A minibinder against a Burkholderiales response regulator

A phenylalanine on a surface loop was the landmark of the site studied here, on a response regulator from Burkholderiales. Around it lay a second aromatic ring, nonpolar patches on several helices and scattered charges. The binder was a helical protein of 67 residues. All structures and binding effects described here came from computation rather than measurement, and may be mistaken.

Target sequence: MSSPLSTYIVEDSPVIRENLIATLEELVPLQVVGSAEDESTALRWLAEQGKPCDLMIVDIFLKGGTGLGVLQAAQKLRPLTKKVVLSNFATPDMRRRCLELGADEVFDKSNEIDTLIAWCMQLAGASSTNN

Starting binder sequence: SNISAKLLSRLLSGGVLQNLKNAIRQDFVAKVRADFGEENEEEAEELIAEMKPTPAQEKRAEEILAQ

Modelled complex:
């Protein structure tokens, strides 16, 4: 009955991006509505009207720009959208910076991909069970 | 229906999740090798084996945090 989570992905590796989409759409009631491989493309998408988004998944280290810039823009332009970071090098300092910029959670690619999947499942379920 | 964390773990044993983990490792390996080039292959292989960042990656992370 609930709609799948509309999700936007910012990730510069095509192989990671393609496999992340496949995994999320297979395992979670989630639909990827777009993706960007750099900061400027993500910023243009965030500024478009009529493009709803429940969730953004953002990598910090991009070939063009940074995911911190994406988080900062999303905090202003899409304040109701849930925002999670999926990145290598999720050190305590990086996690704190991401949270300050509006991230709801931070996940390390090497060790926490299963945790990201579980978190997305909980988010999708919460929309159907909250009063 | 309710799905427990244990059931979710069983469902995640499939191929799409392993393909994603492989893609993440492949990308990491490629980036480490690009940072070191041919002159430092042994150092690159040690970092790859332990999945540790290169000094250049650590420096970039510090620069990003300083912004």
């Amino acid at each position: 009955m609930s709609s799948p989570l509309s999700t936007y992905i910012v990730e510069d590796s095509p192989v990671i991006r393609e496999n992340l989409i496949a995994t999320l759409e297979e395992l979670v009631p989630l639909q990827v509505v777009g993706s960007a491989e750099d900061e400027s493309t993500a910023l243009r998408w965030l500024a478009e009207q009529g493009k709803p988004c429940d969730l953004m998944i953002v990598d910090i280290f991009l070939k063009g720009g940074t995911g911190l810039g994406v988080l900062q823009a999303a905090q202003k332009l899409r304040p109701l959208t849930k925002k999670v970071v999926l990145s290598n090098f999720a050190t305590p300092d990086m996690r704190r910076r991401c949270l300050e910029l509006g991230a709801d959670e931070v996940f390390d690619k090497s060790n926490e991909i299963d945790t990201l999947i579980a978190w997305c499942m909980q988010l999708a379920g919460a929309s159907s069970t909250n009063n | 229906s309710n799905i427990s964390a244990k059931l979710l773990s069983r469902l995640l044993s499939g191929g799409v999740l392993q393909n994603l983990k492989n893609a993440i490792r492949q990308d990491f390996v490629a980036k480490v090798r690009a940072d070191f080039g041919e002159e430092n292959e042994e150092e690159a292989e040690e970092l790859i084996a332990e999945m540790k960042p290169t000094p250049a990656q650590e420096k970039r992370a510090e620069e990003i945090l300083a912004q």

The binder's first helix began against the target's Leu27, Ile117, Ala118 and Met121. Its second helix ran along the target's Ile16, Thr23 and Ile113, and its C-terminal helix lay over the target's Phe61, the landmark residue. Each step mutated the working design, the best so far, and was compared with it.

Val16Tyr + Leu20Ile + Asp27Phe made predicted binding much weaker. In the second helix, Val16 had rested on the target's Thr23, Glu26 and Leu27, the binder's Leu20 on the target's Asn19, Leu20, Thr23 and Ile113, and Asp27 on the target's Ile16. The variant could not be placed reliably on the target. New rings and altered branching may have spoiled a close fit, but no single mutation could be blamed.

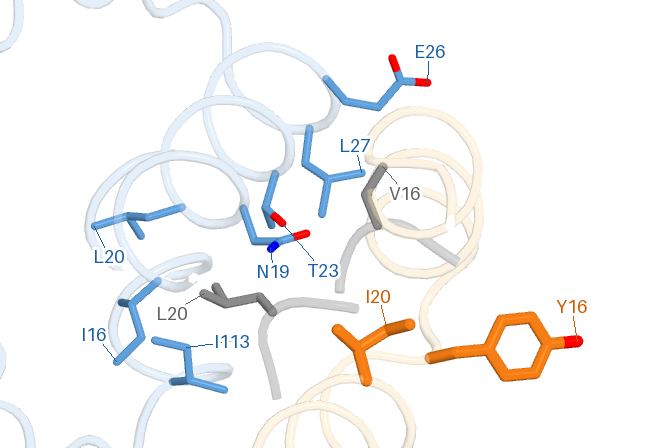
Leu20Ile and Val16Tyr, overlaid on the earlier pose near the target's Leu20, Thr23 and Leu27, with old side chains gray, new ones orange and target residues blue. These views use one predicted model apiece and draw its polar contacts as dashes; a bond that most other predictions lack is treated as absent in the text.

With Leu8Ile + Arg60Glu + Ala61Phe, predicted binding was essentially unchanged. Ile8, in the first helix, lost the contact leucine had made with the target's Ala118 and Met121. In the C-terminal helix, Glu60 still lay on the target's Phe61 but lacked arginine's hydrogen bond to the target's Leu62 backbone. The binder's new Phe61 reached the target's Phe89 as well as its Phe61, and this aromatic packing may have offset the losses.

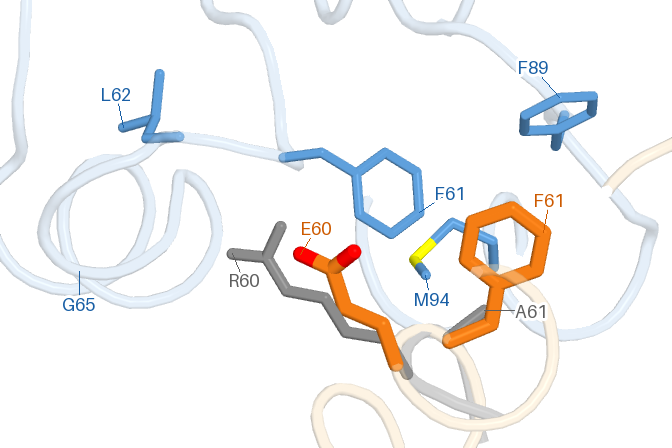
Ala61Phe and Arg60Glu beside the target's Phe61, Leu62 and Phe89.

Leu17Phe + Pro53Leu + Ala61Gly strengthened predicted binding. Leu17, in the second helix, had only grazed the target's Thr23, Ile113 and Asp114, whereas the broader phenylalanine settled against them and reached Ile117. Loop residue Leu53 kept proline's contact with the target's Phe89 and added Asn88, while Gly61 hardly met the target. The binder's Lys21 lost its salt bridge to the target's Asp114. Fuller packing probably outweighed that loss, though the credit could not be divided. All three mutations entered the working design.

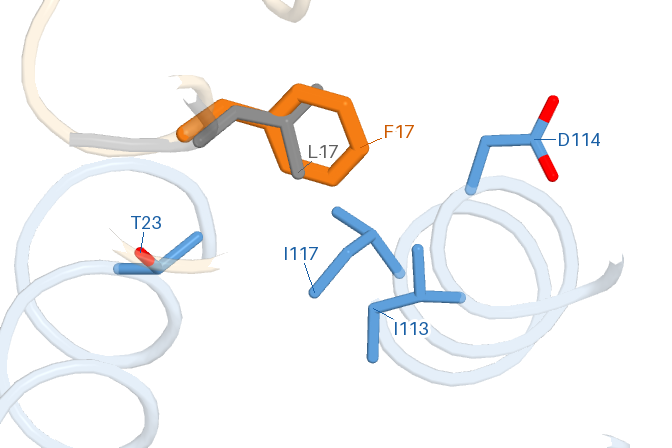
Leu17Phe with the target's Thr23, Ile113, Asp114 and Ile117.

Asn22Arg had no appreciable effect on predicted binding. Neither side chain at this second-helix position made lasting contact with the target, so the added charge had no evident partner there.

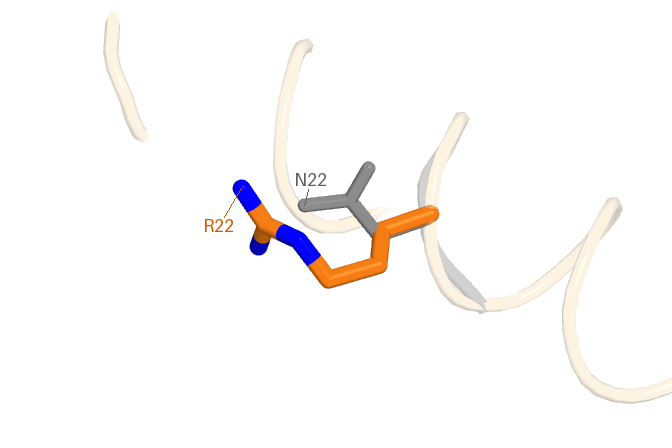
Arg60's fellow arginine from Asn22Arg, with no target residue near enough to be drawn.

Predicted binding weakened with Arg60Met. Methionine preserved the packing on the target's Phe61, but could not donate a hydrogen bond to the backbone of the target's Leu62. That bond therefore seemed useful, and its loss with Glu60 may have been masked by the accompanying mutations.

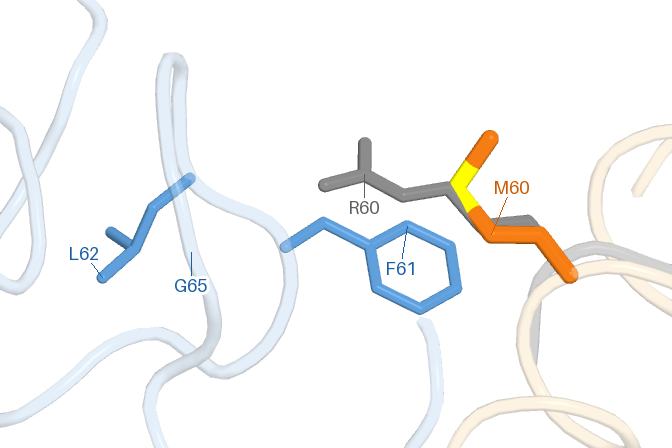
Arg60Met near the target's Phe61, Leu62 and Gly65.

Phe17Met left predicted binding about where it was. Methionine covered the same target residues, Thr23, Ile113, Asp114 and Ile117, and the binder's Lys21 regained its salt bridge to Asp114. This patch apparently accepted a long nonpolar chain as readily as a ring. The working design kept phenylalanine.

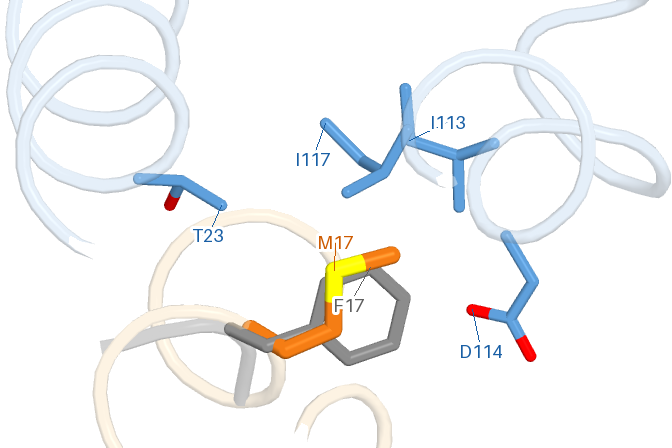
Phe17Met against the target's Thr23, Ile113, Asp114 and Ile117.

Ile3Met also made little difference to predicted binding. Near the binder's N terminus, both side chains leaned on the target's Met121, so one nonpolar contact simply replaced another.

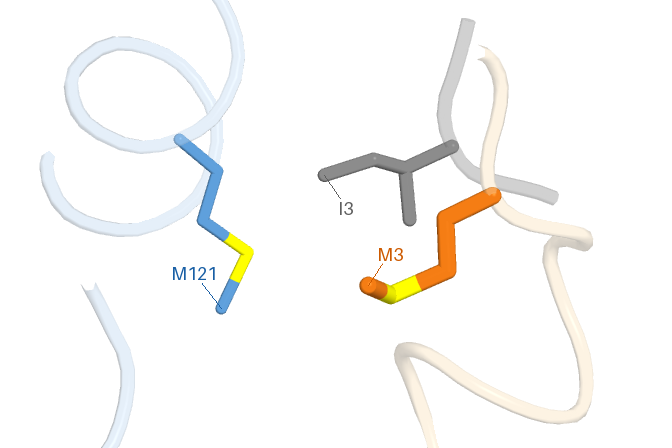
Ile3Met beside the target's Met121.

After Ala23Leu + Gln26Met + Leu53Ile, predicted binding fell sharply. Ala23, in the second helix, had fitted against the target's Val15, Ile16 and Asn19. Leucine, although larger, lost Ile16, and the salt bridge from the binder's Lys31 to the target's Asp12 disappeared, as if the helix had been pushed out of place. Ile53 gave up the target's Asn88, while position 26 stayed out of contact. Crowding at position 23 was a plausible but unproven cause.

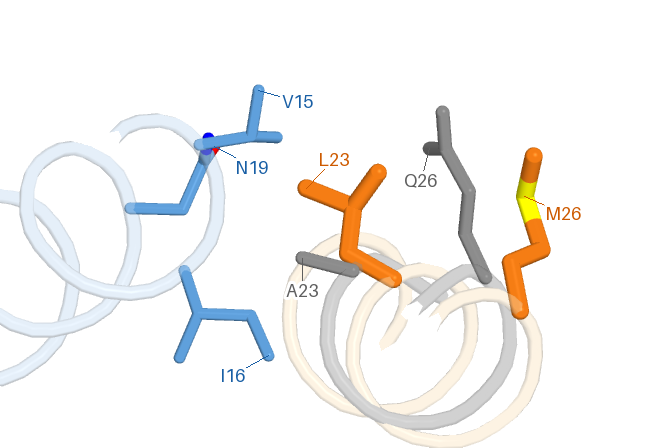
Ala23Leu and Gln26Met, with the target's Val15, Ile16 and Asn19.

Gln26Ile produced no real change in predicted binding. Like glutamine and methionine before it, isoleucine found no stable partner on the target from this part of the second helix.

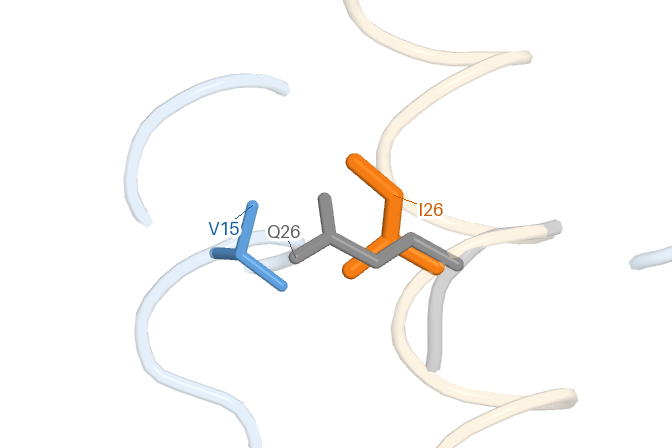
Gln26Ile and the target's Val15.

Asn2Thr + Arg60Tyr + Gly61Tyr gave far weaker predicted binding. Position 2 still only brushed the target's Gln122, and Tyr60 retained both the packing on the target's Phe61 and the bond to Leu62. Tyr61 spread across the target's Phe61, Phe89 and Met94 and hydrogen-bonded to Thr91. Farther along, however, the binder's Leu65 lost contact with the target's Asp93 and a backbone hydrogen bond to Arg97. Adjacent tyrosines may have displaced the helix end, but the contacts did not readily explain so large a decline.

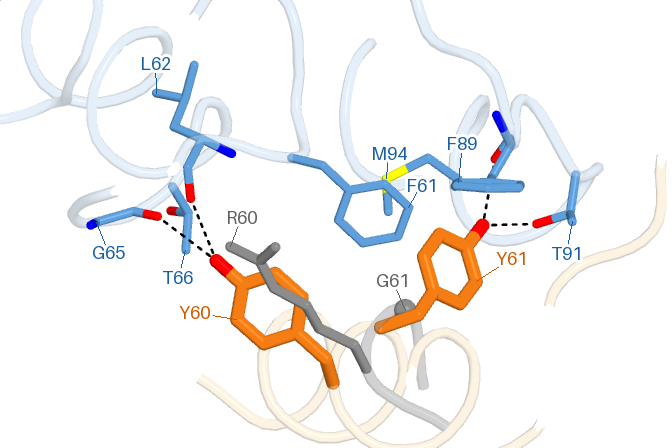
Gly61Tyr and Arg60Tyr among the target's Phe61, Leu62, Phe89, Thr91 and Met94.

Leu12Phe + Glu58Asp + Ile64Tyr weakened predicted binding. Phe12, in the first helix, kept leucine's contacts with the target's Asp114 and Ile117, while the shorter Asp58 largely withdrew from the target's Phe89. In the C-terminal helix, Ile64 had nestled among the target's Ile60, Phe61, Thr66 and Leu68, and tyrosine no longer met Leu68. A flat ring with a polar tip may have suited this mostly nonpolar cluster less well.

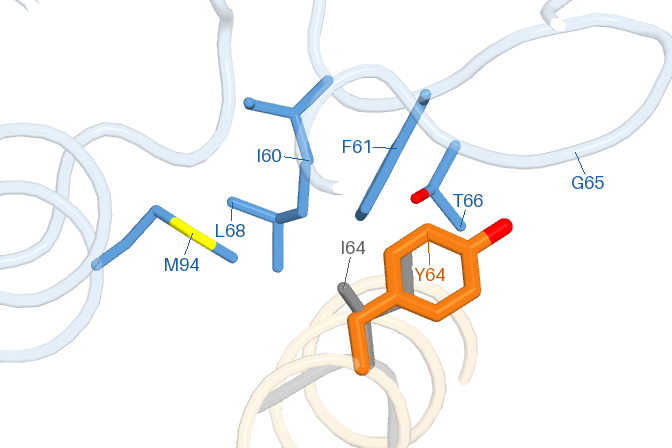
Ile64Tyr with the target's Ile60, Phe61, Thr66 and Leu68.

Predicted binding was also weaker for Ile3Val + Ala23Ser + Leu65Glu. The shorter Val3 fell away from the target's Met121, and Ser23 exchanged packing on the target's Asn19 for a hydrogen bond to it. Leu65 had lain across the target's Asp93, Met94 and Arg97. Glutamate kept only Asp93, bringing negative charges together, so repulsion and lost packing probably both contributed.

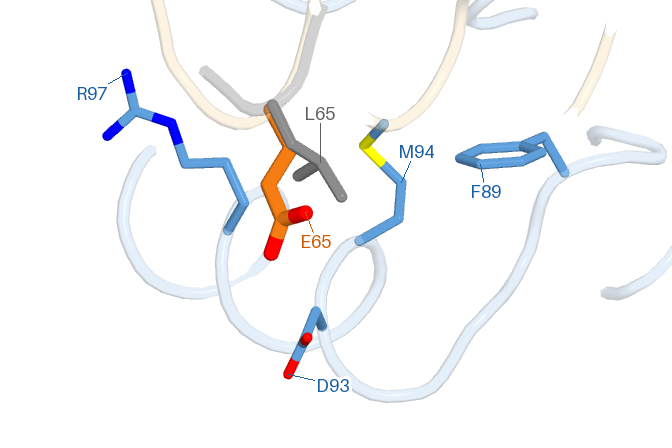
Leu65Glu near the target's Asp93, Met94 and Arg97.

Asn19Gly + Leu53Met + Ile64Thr lowered predicted binding strength. The binder's position 19 remained marginal to the interface, though glycine tends to loosen a helix. Met53 held the target's Phe89 but not Asn88. The smaller, more polar Thr64 kept the target's Thr66 and Leu68 but lost Ile60 and Phe61. As with tyrosine, incomplete coverage of that cluster was a likely cost.

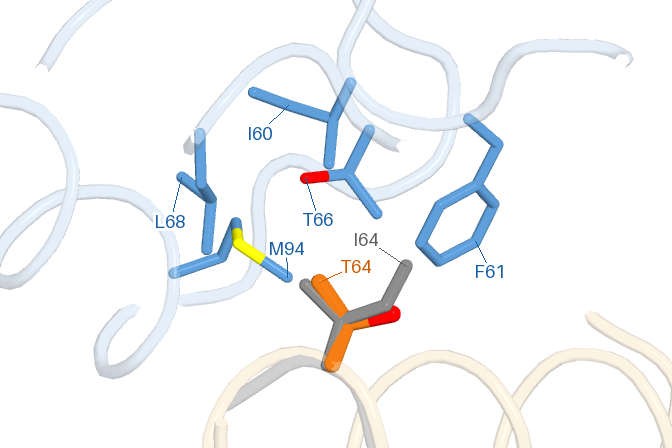
Ile64Thr beside the target's Ile60, Phe61, Thr66 and Leu68.

Lys31His made predicted binding weaker. Lysine had reached from the second helix to form a salt bridge with the target's Asp12, whereas histidine, shorter and usually uncharged, made no lasting contact. Because this mutation came alone, it was good evidence that the charge pair helped.

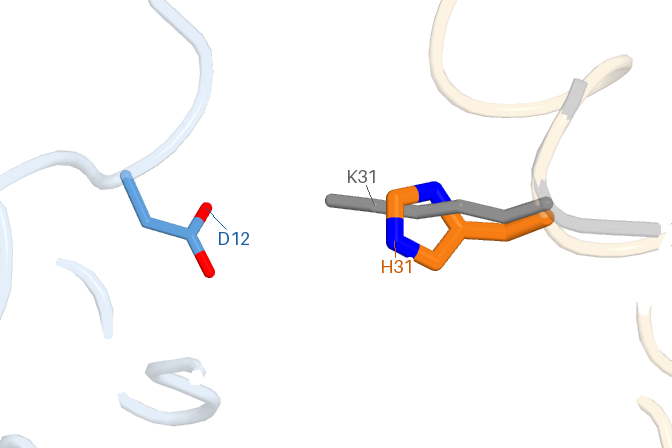
Lys31His and the target's Asp12.

The combination Ala23Ser + Met51His + Arg60Met reduced predicted binding. Ser23 again hydrogen-bonded to the target's Asn19, and loop residue His51 bonded to the target's Ser110, which methionine had scarcely reached. Met60 again lacked the bond to the target's Leu62. Arg60Met had already been costly alone, and the new polar contacts apparently did not make up for it.

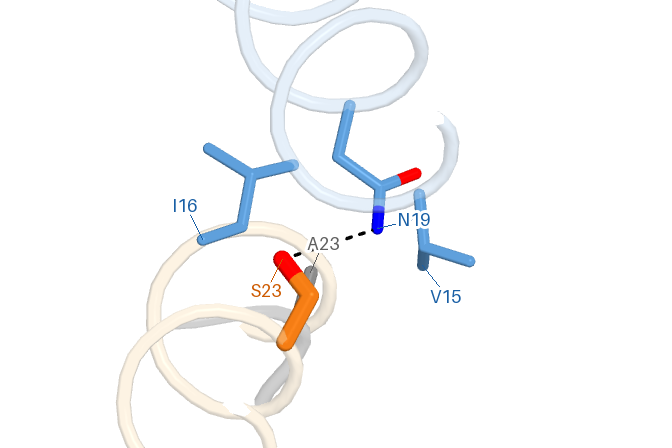
Ala23Ser with the target's Val15, Ile16 and Asn19.

With Leu8Phe, predicted binding held about level. The ring kept leucine's contacts with the target's Ala118 and Met121 and extended to Ile117, but the binder's Leu12 lost Ile117. The larger side chain seemed merely to take over surface from its neighbour.

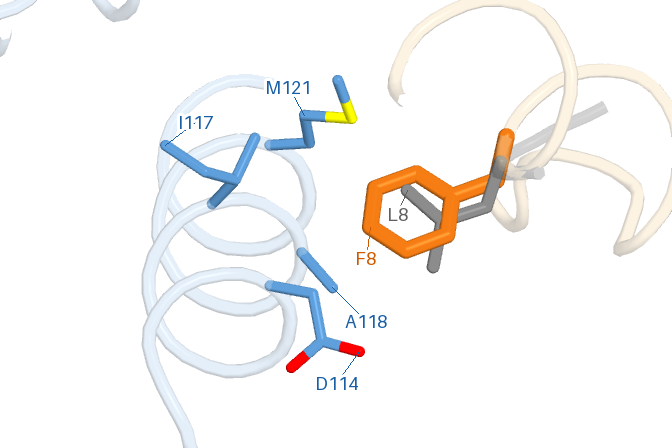
Leu8Phe against the target's Ile117, Ala118 and Met121.

Asn19Tyr + Ala23Leu + Arg60Trp greatly weakened predicted binding. The binder's Tyr19 gained packing on the target's Asn19, but Leu23 once more lost the target's Ile16. Trp60 lay on the target's Phe61 without bonding to Leu62. Both variants carrying Leu23 had now suffered large losses, which supported the idea that this position had little spare room.

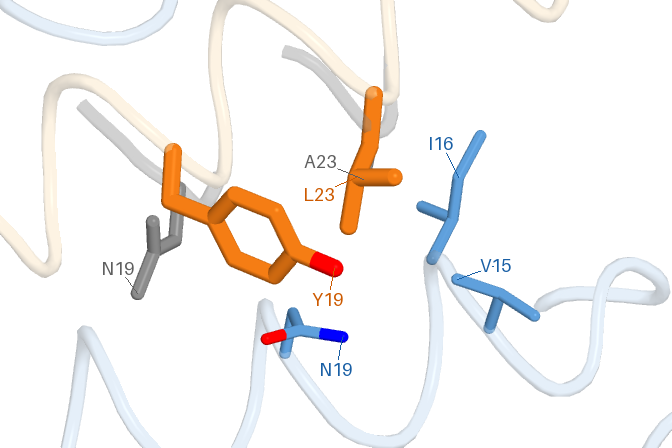
Ala23Leu and Asn19Tyr near the target's Val15, Ile16 and Asn19.

Predicted binding became stronger with Phe36Leu. Neither residue, late in the second helix, made steady contact with the target, and the binder's Leu65 lost its backbone hydrogen bond to the target's Arg97. The contacts thus did not explain the gain, which may have arisen from packing within the binder. Leu36 joined the working design.

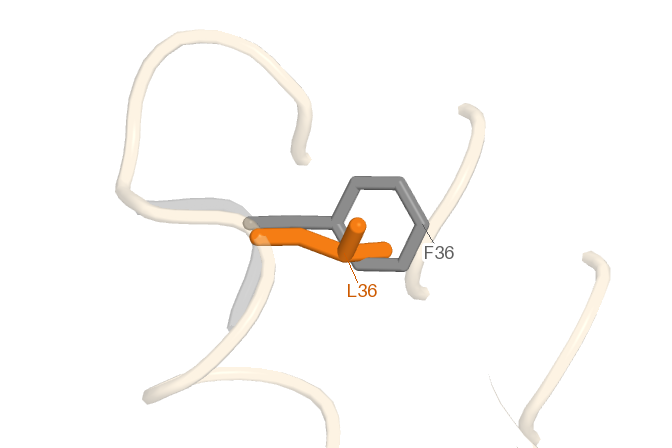
Phe36Leu, with no target residue close enough to be shown.

Ile3Leu left predicted binding much the same. Leucine rested on the target's Met121 just as isoleucine and methionine had, suggesting that the exact shape of the side chain mattered little there.

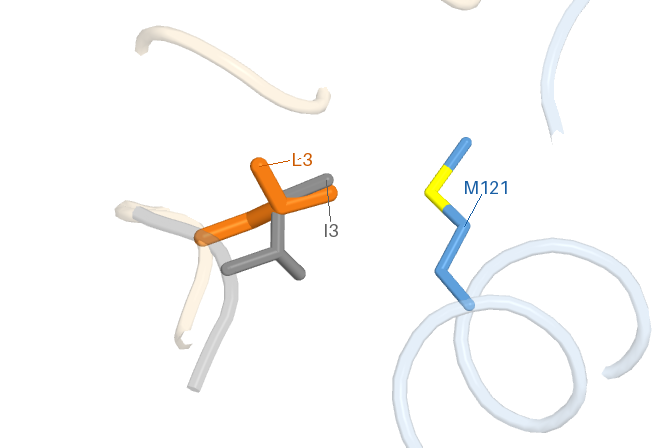
Ile3Leu beside the target's Met121.

The best design overall carried Leu17Phe + Pro53Leu + Ala61Gly + Phe36Leu. Its predicted binding was much stronger than that of the starting binder, and its interface was modelled with confidence.

Final binder sequence: SNISAKLLSRLLSGGVFQNLKNAIRQDFVAKVRADLGEENEEEAEELIAEMKLTPAQEKRGEEILAQ

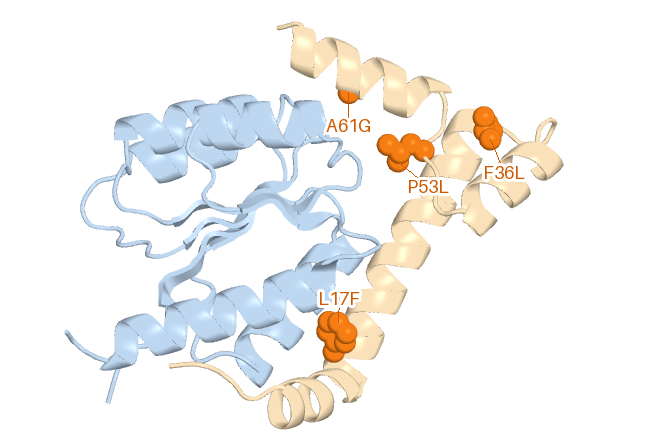
The whole final complex, with the target pale blue, the binder pale orange and side chains that differ from the start shown as orange spheres.

For this target, the predictions favored well-fitted nonpolar packing supported by specific polar contacts. Lys31 opposite the target's Asp12 and Arg60 bonded to the target's Leu62 backbone had the most direct support, since replacing either alone weakened predicted binding. Binder position 17 took phenylalanine or methionine against the target's Ile113 and Ile117. Isoleucine, leucine or methionine served at position 3, and leucine or phenylalanine at position 8, both facing the target's Met121. Away from the interface, leucine was preferred to phenylalanine at position 36.

Less certainly, because the mutations came in groups, the predictions favored retaining Val16, Leu20 and Asp27 along the second helix and a small alanine at position 23. They also favored Leu53 on the target's Asn88 and Phe89, Ile64 beside its Phe61 and Leu68, and Leu65 on its Met94. The changes to avoid were bulk at position 23, paired tyrosines at 60 and 61, tyrosine or threonine at 64, and a negative charge next to the target's Asp93.